# Minibinder swaps against Serratia fumarase D

The target was fumarase D from Serratia.

Target sequence: MIDYSLYGLNENDVDEYRTQICCLIGKSVIQVLSSNKPISKQNLISYLLHEVERQSDDYFQKLYRAAIEVIGVNGR

Starting binder sequence: SSRERLKERVIDVVGEAEELPDTPEGQEIEQKVFYMLRDFLRKLSRELEGVKDPKEREKIYDKLGKEFEKEAKEYLKKAKKELKKIEAQ

A model of the two together, with the target as the first chain:
Amino acid sequence: MIDYSLYGLNENDVDEYRTQICCLIGKSVIQVLSSNKPISKQNLISYLLHEVERQSDDYFQKLYRAAIEVIGVNGR
Amino acid sequence: SSRERLKERVIDVVGEAEELPDTPEGQEIEQKVFYMLRDFLRKLSRELEGVKDPKEREKIYDKLGKEFEKEAKEYLKKAKKELKKIEAQ
């Protein structure tokens, strides 16, 4: 299980973070497929890093970084 | 921007790791690279916490992005060399 506090995500329930991260990962899959790219960690992480660049809100930036950990470490 | 450069550094490393052979040895190397990425992302989040000055945030992105890239590429170089020794007679 990912430790959300290591990303500074302390204010919400763990289940809420999990739901939001699952939504971000799902969105990344949809976007990669829509771009006619194969599903791979590189392609998913590239999309998520692109979206972090667009976020001005620190909360969402932290969520995206946590999602990248899930894909990299737990996406086997 | 420093965030764009960070993206390019991470993608280069991740792509290199995913090109490794689909063997237990190659998978172990790839797994280590993703643990290094995890540790980098956690550290980035800690150092950015409470930092509002855009110039200071840019410095943190640059510093940590370069450190991750250096460490990960050095590890990959060493690990690939060992992998080739195993494959060679």

Each effect came from comparing predicted interfaces, so structures and outcomes alike were computed, not measured.

## 1. E4R, V14Q, R57Q

The E4R, V14Q and R57Q variant was predicted to engage the target far less strongly than the starting binder, which remained the baseline. Binder V14 had rested against target K41, Q42 and I45, and binder R57 had formed a salt bridge with target D58, while E4 had no stable partner. The variant could not be placed reliably on the target. Either the more polar side chain at 14 or the lost charge at 57 could have been responsible.

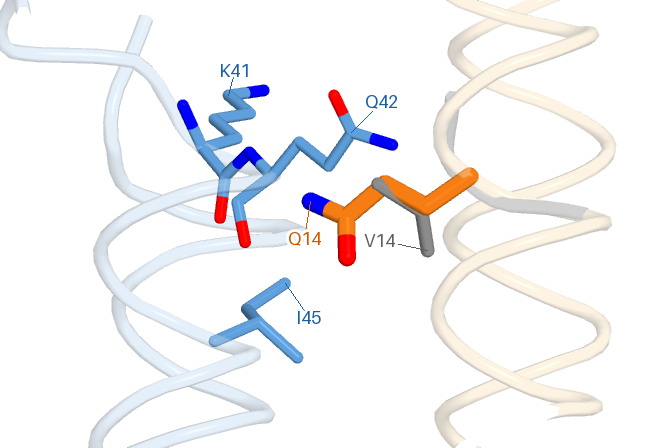
V14Q overlaid on the baseline pose, with the old side chain in gray, the new one in orange and target K41, Q42 and I45 in blue. These views use one predicted model apiece and draw its polar contacts as dashes; the description keeps to bonds found in a majority of the models.

## 2. R57L

The call for R57L was that predicted binding went sharply down. From helix 3, binder R57 had paired with target D58 and hydrogen-bonded to target Q61. A leucine side chain can do neither, and no dependable pose emerged. This suggested that the starting interface relied on those polar links, despite the like charge of target R65 nearby.

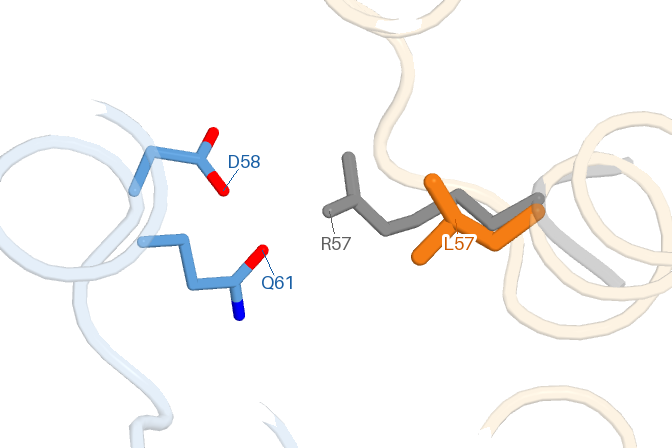
R57L overlaid on the baseline pose, beside target D58 and Q61.

## 3. V14T, G15S, S45E

The V14T, G15S and S45E variant was modelled as a much weaker binder than the baseline. Binder V14 had lain against target K41, Q42 and I45, G15 had grazed target Q42, and S45 had sat against target Y7. The new binding mode was uncertain. Added polarity on helix 1 or a larger, charged residue beside the tyrosine may have fitted poorly.

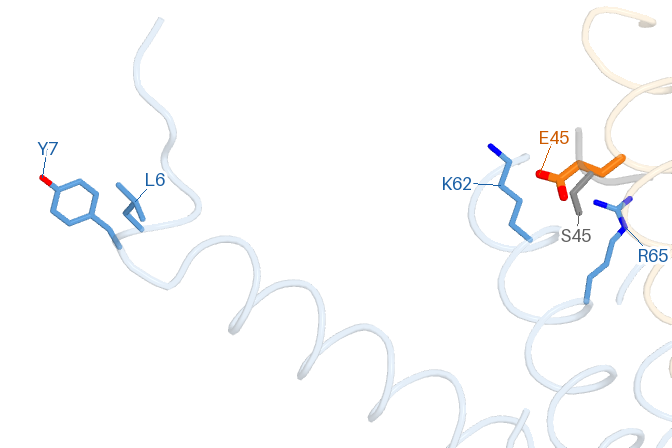
S45E with target L6, Y7, K62 and R65.

## 4. L6E, V14H, F34H

For L6E, V14H and F34H, computed binding to the target was far lower. Binder L6 had brushed target L49, V14 had covered the patch around target I45, and F34 had leaned on target K41 and G72. These hydrophobic side chains all became polar or charged, and the variant found no convincing position. Lost nonpolar packing was a plausible cause, though no single swap could be blamed.

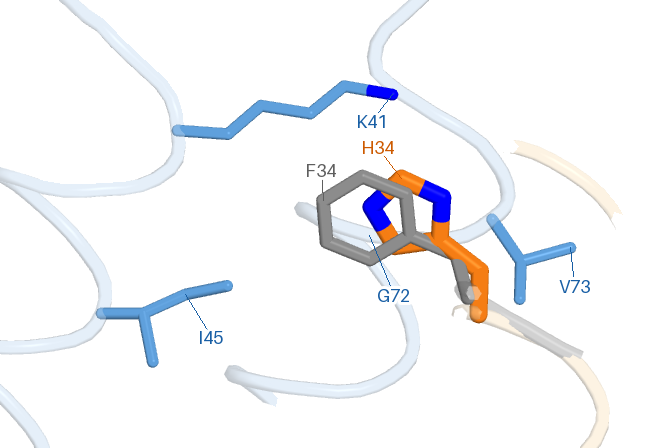
F34H overlaid on the baseline pose, near target K41, I45, G72 and V73.

## 5. I11L, Q27I, R42I

The I11L, Q27I and R42I swaps were expected to leave the binder less able to bind the target. Leucine at 11 kept most of the isoleucine's contacts but no longer reached target L49. Isoleucine at 42 still lay against target L6 and Y7 but gave up the salt bridge to target E69. Binder R38 and L41 also slipped off target V73 and Y7, respectively. These losses apparently outweighed the closer contact between binder I27 and target R76.

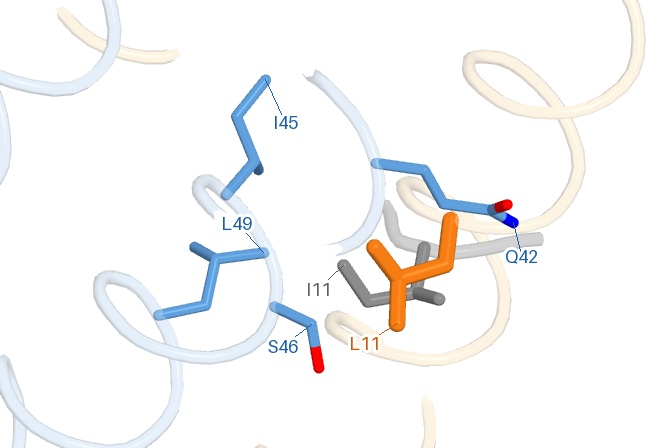
I11L with target Q42, I45, S46 and L49.

## 6. E4F, L41I, R42F

All told, the E4F, L41I and R42F variant was predicted to bind much more weakly. Binder E4 had made no lasting contact, but L41 had nestled against target Y7 and I68, and R42 had paired with target E69. The variant had no trustworthy pose. As in variant 5, removing the charge at 42 may have hurt, and the branch near the backbone in I41 may have disturbed the packing.

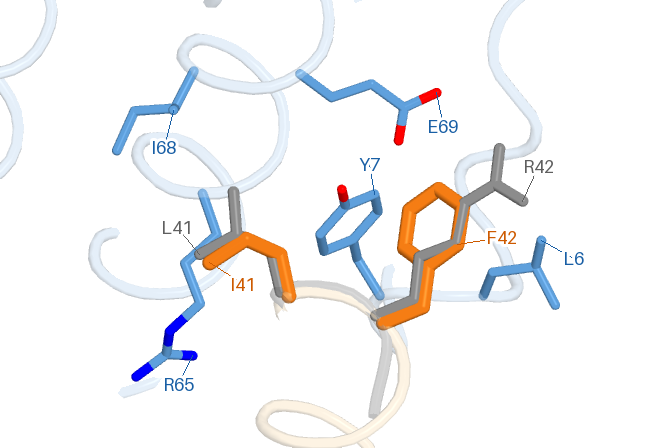
R42F and L41I overlaid on the baseline pose, with target L6, Y7, R65, I68 and E69.

## 7. R38Y

The R38Y variant was modelled as engaging the target far less strongly than the baseline did. On helix 2, binder R38 had stretched across target E69 and V73, and with tyrosine there the complex was poorly defined. A flexible, positive side chain probably suited the acidic E69 better than a rigid, neutral ring.

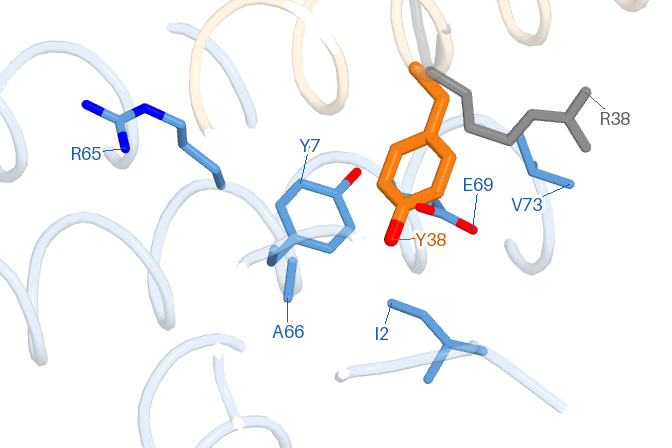
R38Y overlaid on the baseline pose, with target residues including Y7, R65, E69 and V73.

## 8. L6Y, Q27I, P54K

The call for L6Y, Q27I and P54K was that predicted binding went sharply up. Where binder L6 had only skimmed target L49, Y6 lay against target L49 and E53 and hydrogen-bonded to the latter. Neither I27 nor K54 held a steady contact, and target I45 traded binder I11 for F34 as a partner. Tyrosine, offering both a ring and a hydroxyl to this mixed surface, was the likeliest contributor, but it was not tested alone. All three swaps entered the baseline.

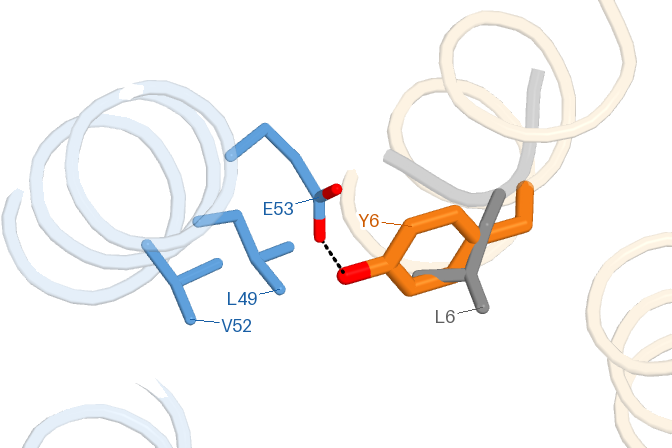
L6Y with target L49, V52 and E53.

## 9. F34G

The F34G variant was a stronger binder than the baseline in the prediction. Binder F34 had pressed on target K41, I45 and G72, whereas glycine only grazed target G72 and V73. Binder loop residues L20 and P21 gained backbone hydrogen bonds to target R76, and binder E30 settled against target K41. On helix 3, R57 and Y61 lost their hydrogen bonds to target Q61 and R65. Although glycine usually destabilizes a helix, removing the ring may have let this end of the binder sit closer. F34G was carried forward.

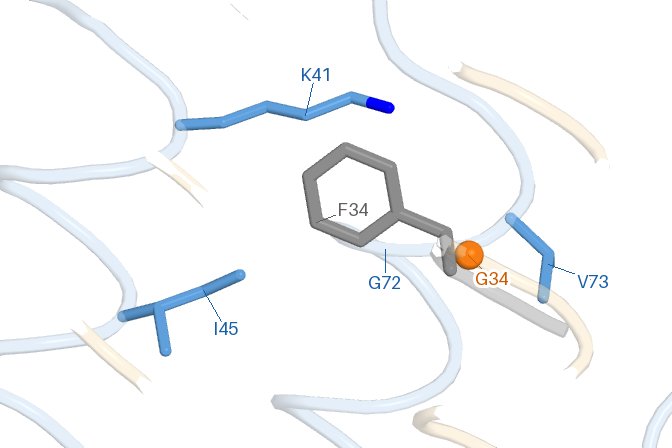
F34G with target K41, I45, G72 and V73.

## 10. L41W

For L41W, predicted binding was far lower than for the new baseline. Tryptophan kept the leucine's contacts with target Y7, R65 and I68, reached target L49 and hydrogen-bonded to the R65 backbone. However, binder R42 and S45 came off target Y7, and binder Y6 lost its packing against target E53. The large ring seemed to gain its contacts at the expense of the surrounding interface.

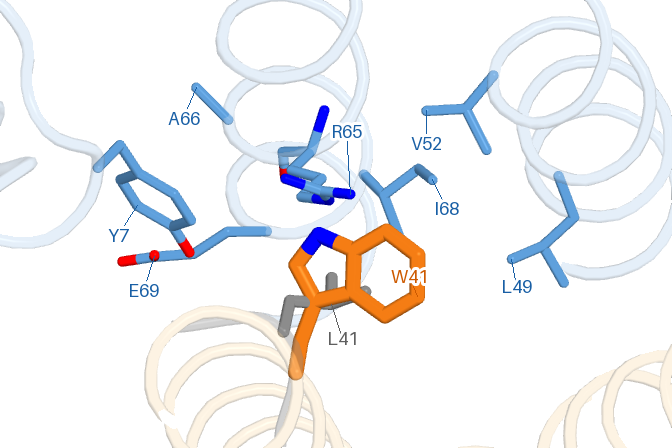
L41W among target residues including Y7, L49, R65 and I68.

## 11. G15S, R38M, E49M

The G15S, R38M and E49M swaps were expected to leave the binder much less able to bind. Binder G15 had lain just within reach of target Q42, R38 had covered target E69 and V73, and E49 had formed a salt bridge with target K62. No reliable arrangement was found for the variant. Both methionines removed a charge complementary to the target, which may have mattered, although serine at 15 could also have contributed.

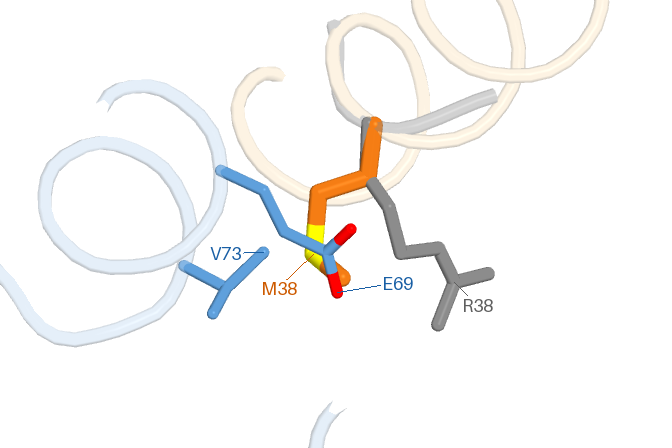
R38M overlaid on the baseline pose, next to target E69 and V73.

## 12. E30W

All told, the E30W variant was computed to bind far more weakly. Binder E30 had formed salt bridges with target K41 and R76, and tryptophan touched both without being able to pair with their charges. The backbone hydrogen bond from binder P21 to target R76 also disappeared, as did the contact of binder L41 with target R65. This basic patch appeared to need a negative charge more than bulk.

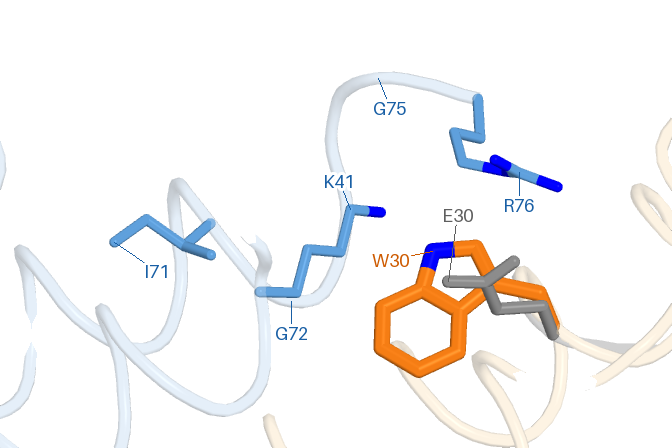
E30W with target K41, I71, G72, G75 and R76.

## 13. E4G, G15L, L37M

The E4G, G15L and L37M variant was predicted to engage the target much less strongly than the baseline did. Position 4 stayed out of contact, while light touches became fuller packing, with binder L15 on target Q42 and M37 on target I45 and G72. Yet helix 1 lost the R3 salt bridge to target E53, the Y6 contact with target L49 and the I11 backbone hydrogen bond to target Q42. Extra bulk may have displaced that helix, or glycine at 4 may have loosened it.

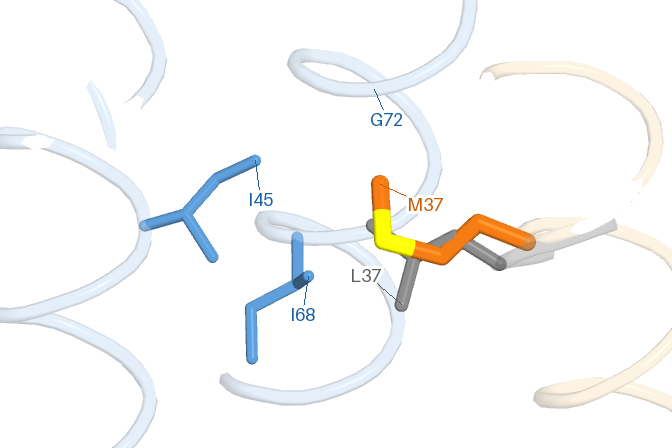
L37M with target I45, I68 and G72.

## 14. R3S

The call for R3S was that predicted binding stayed roughly flat, and the baseline was kept. Binder R3 had held target E53 through a salt bridge and a hydrogen bond to its backbone, whereas serine hardly reached it. Binder Y61 also lost its packing there. The arginine's links seemed dispensable, perhaps because binder Y6 and K7 still engaged the same glutamate.

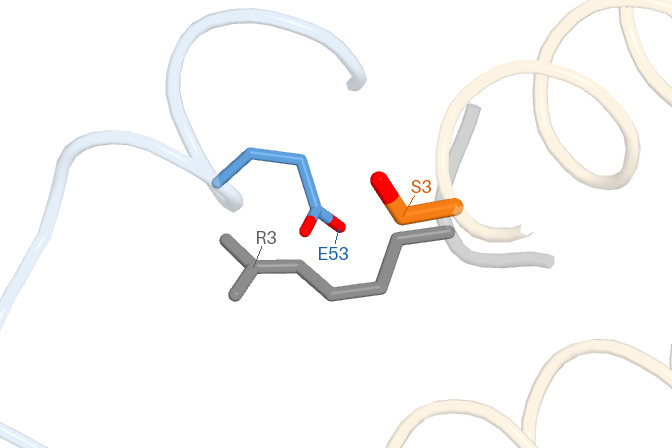
R3S beside target E53.

## 15. R57H

The R57H variant was about the same as the baseline in modelled binding and was not adopted. By this stage binder R57 only brushed target Q61, and histidine made no stable contact. Some packing elsewhere, against target E53 and R65, was lost without evident cost. The contrast with R57L may have arisen because the arginine no longer had a salt bridge to target D58 to lose.

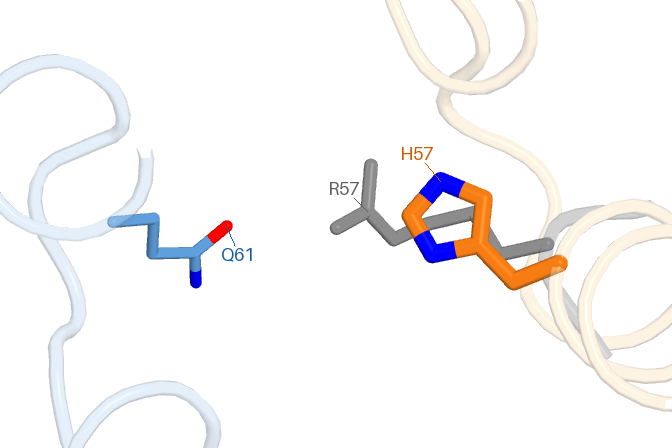
R57H near target Q61.

## 16. V10M

For V10M, predicted binding was lower, and the baseline stood. Both side chains rested on target L49, but with methionine, binder Y6 lost its hydrogen bond and packing with target E53. The longer chain may have crowded the tyrosine one helical turn away. Restored hydrogen bonds from binder R57 and Y61 to target Q61 and R65 did not make up the difference.

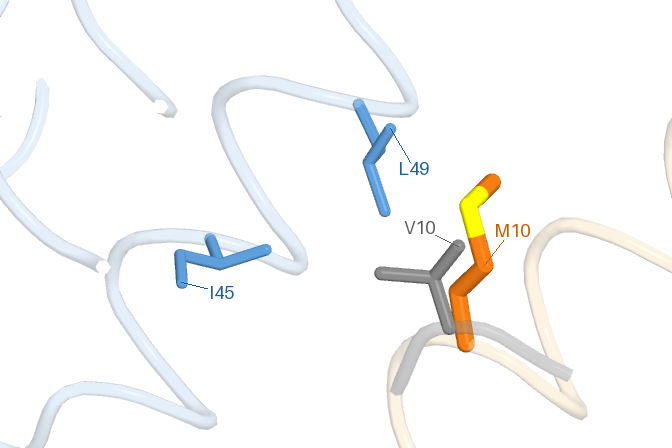
V10M with target I45 and L49.

## The final design and what the target wants

The best design was variant 9, which carried L6Y, Q27I, F34G and P54K. Its interface was modelled with confidence, and it was predicted to bind far better than the start.

Final binder sequence: SSRERYKERVIDVVGEAEELPDTPEGIEIEQKVGYMLRDFLRKLSRELEGVKDKKEREKIYDKLGKEFEKEAKEYLKKAKKELKKIEAQ

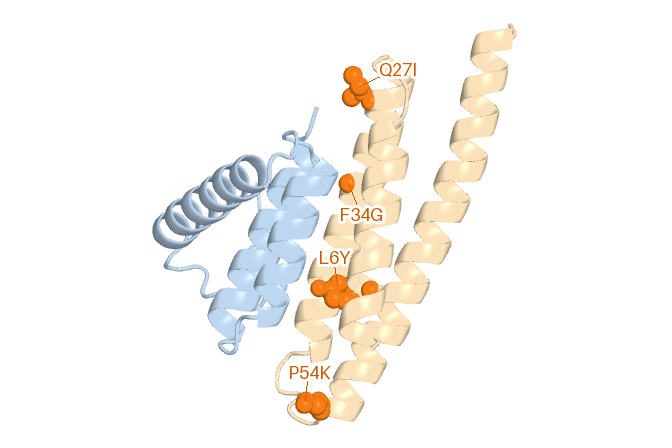
The final complex, with the target in pale blue, the binder in pale orange and the side chains that differ from the start as orange spheres.

On binder helix 1, the predictions favored tyrosine at 6 against target L49 and E53, followed by compact hydrophobic residues at 10, 11 and 14 along target Q42, I45 and L49. On helix 2, they favored glutamate at 30 for target K41 and R76, glycine over phenylalanine at 34, leucine at 41 against target Y7 and I68, and arginines at 38 and 42 near target E69. Support for positions 6, 11, 14 and 42 came only from combined swaps. The arginines at 3 and 57 each tolerated a replacement in the final design, although R57 had mattered at the start.

The predictions disfavored removing the charge at binder positions 30 and 38, and probably 42, or enlarging the side chains at 10 and 41. Added bulk tended to fare poorly when established contacts were lost along with it.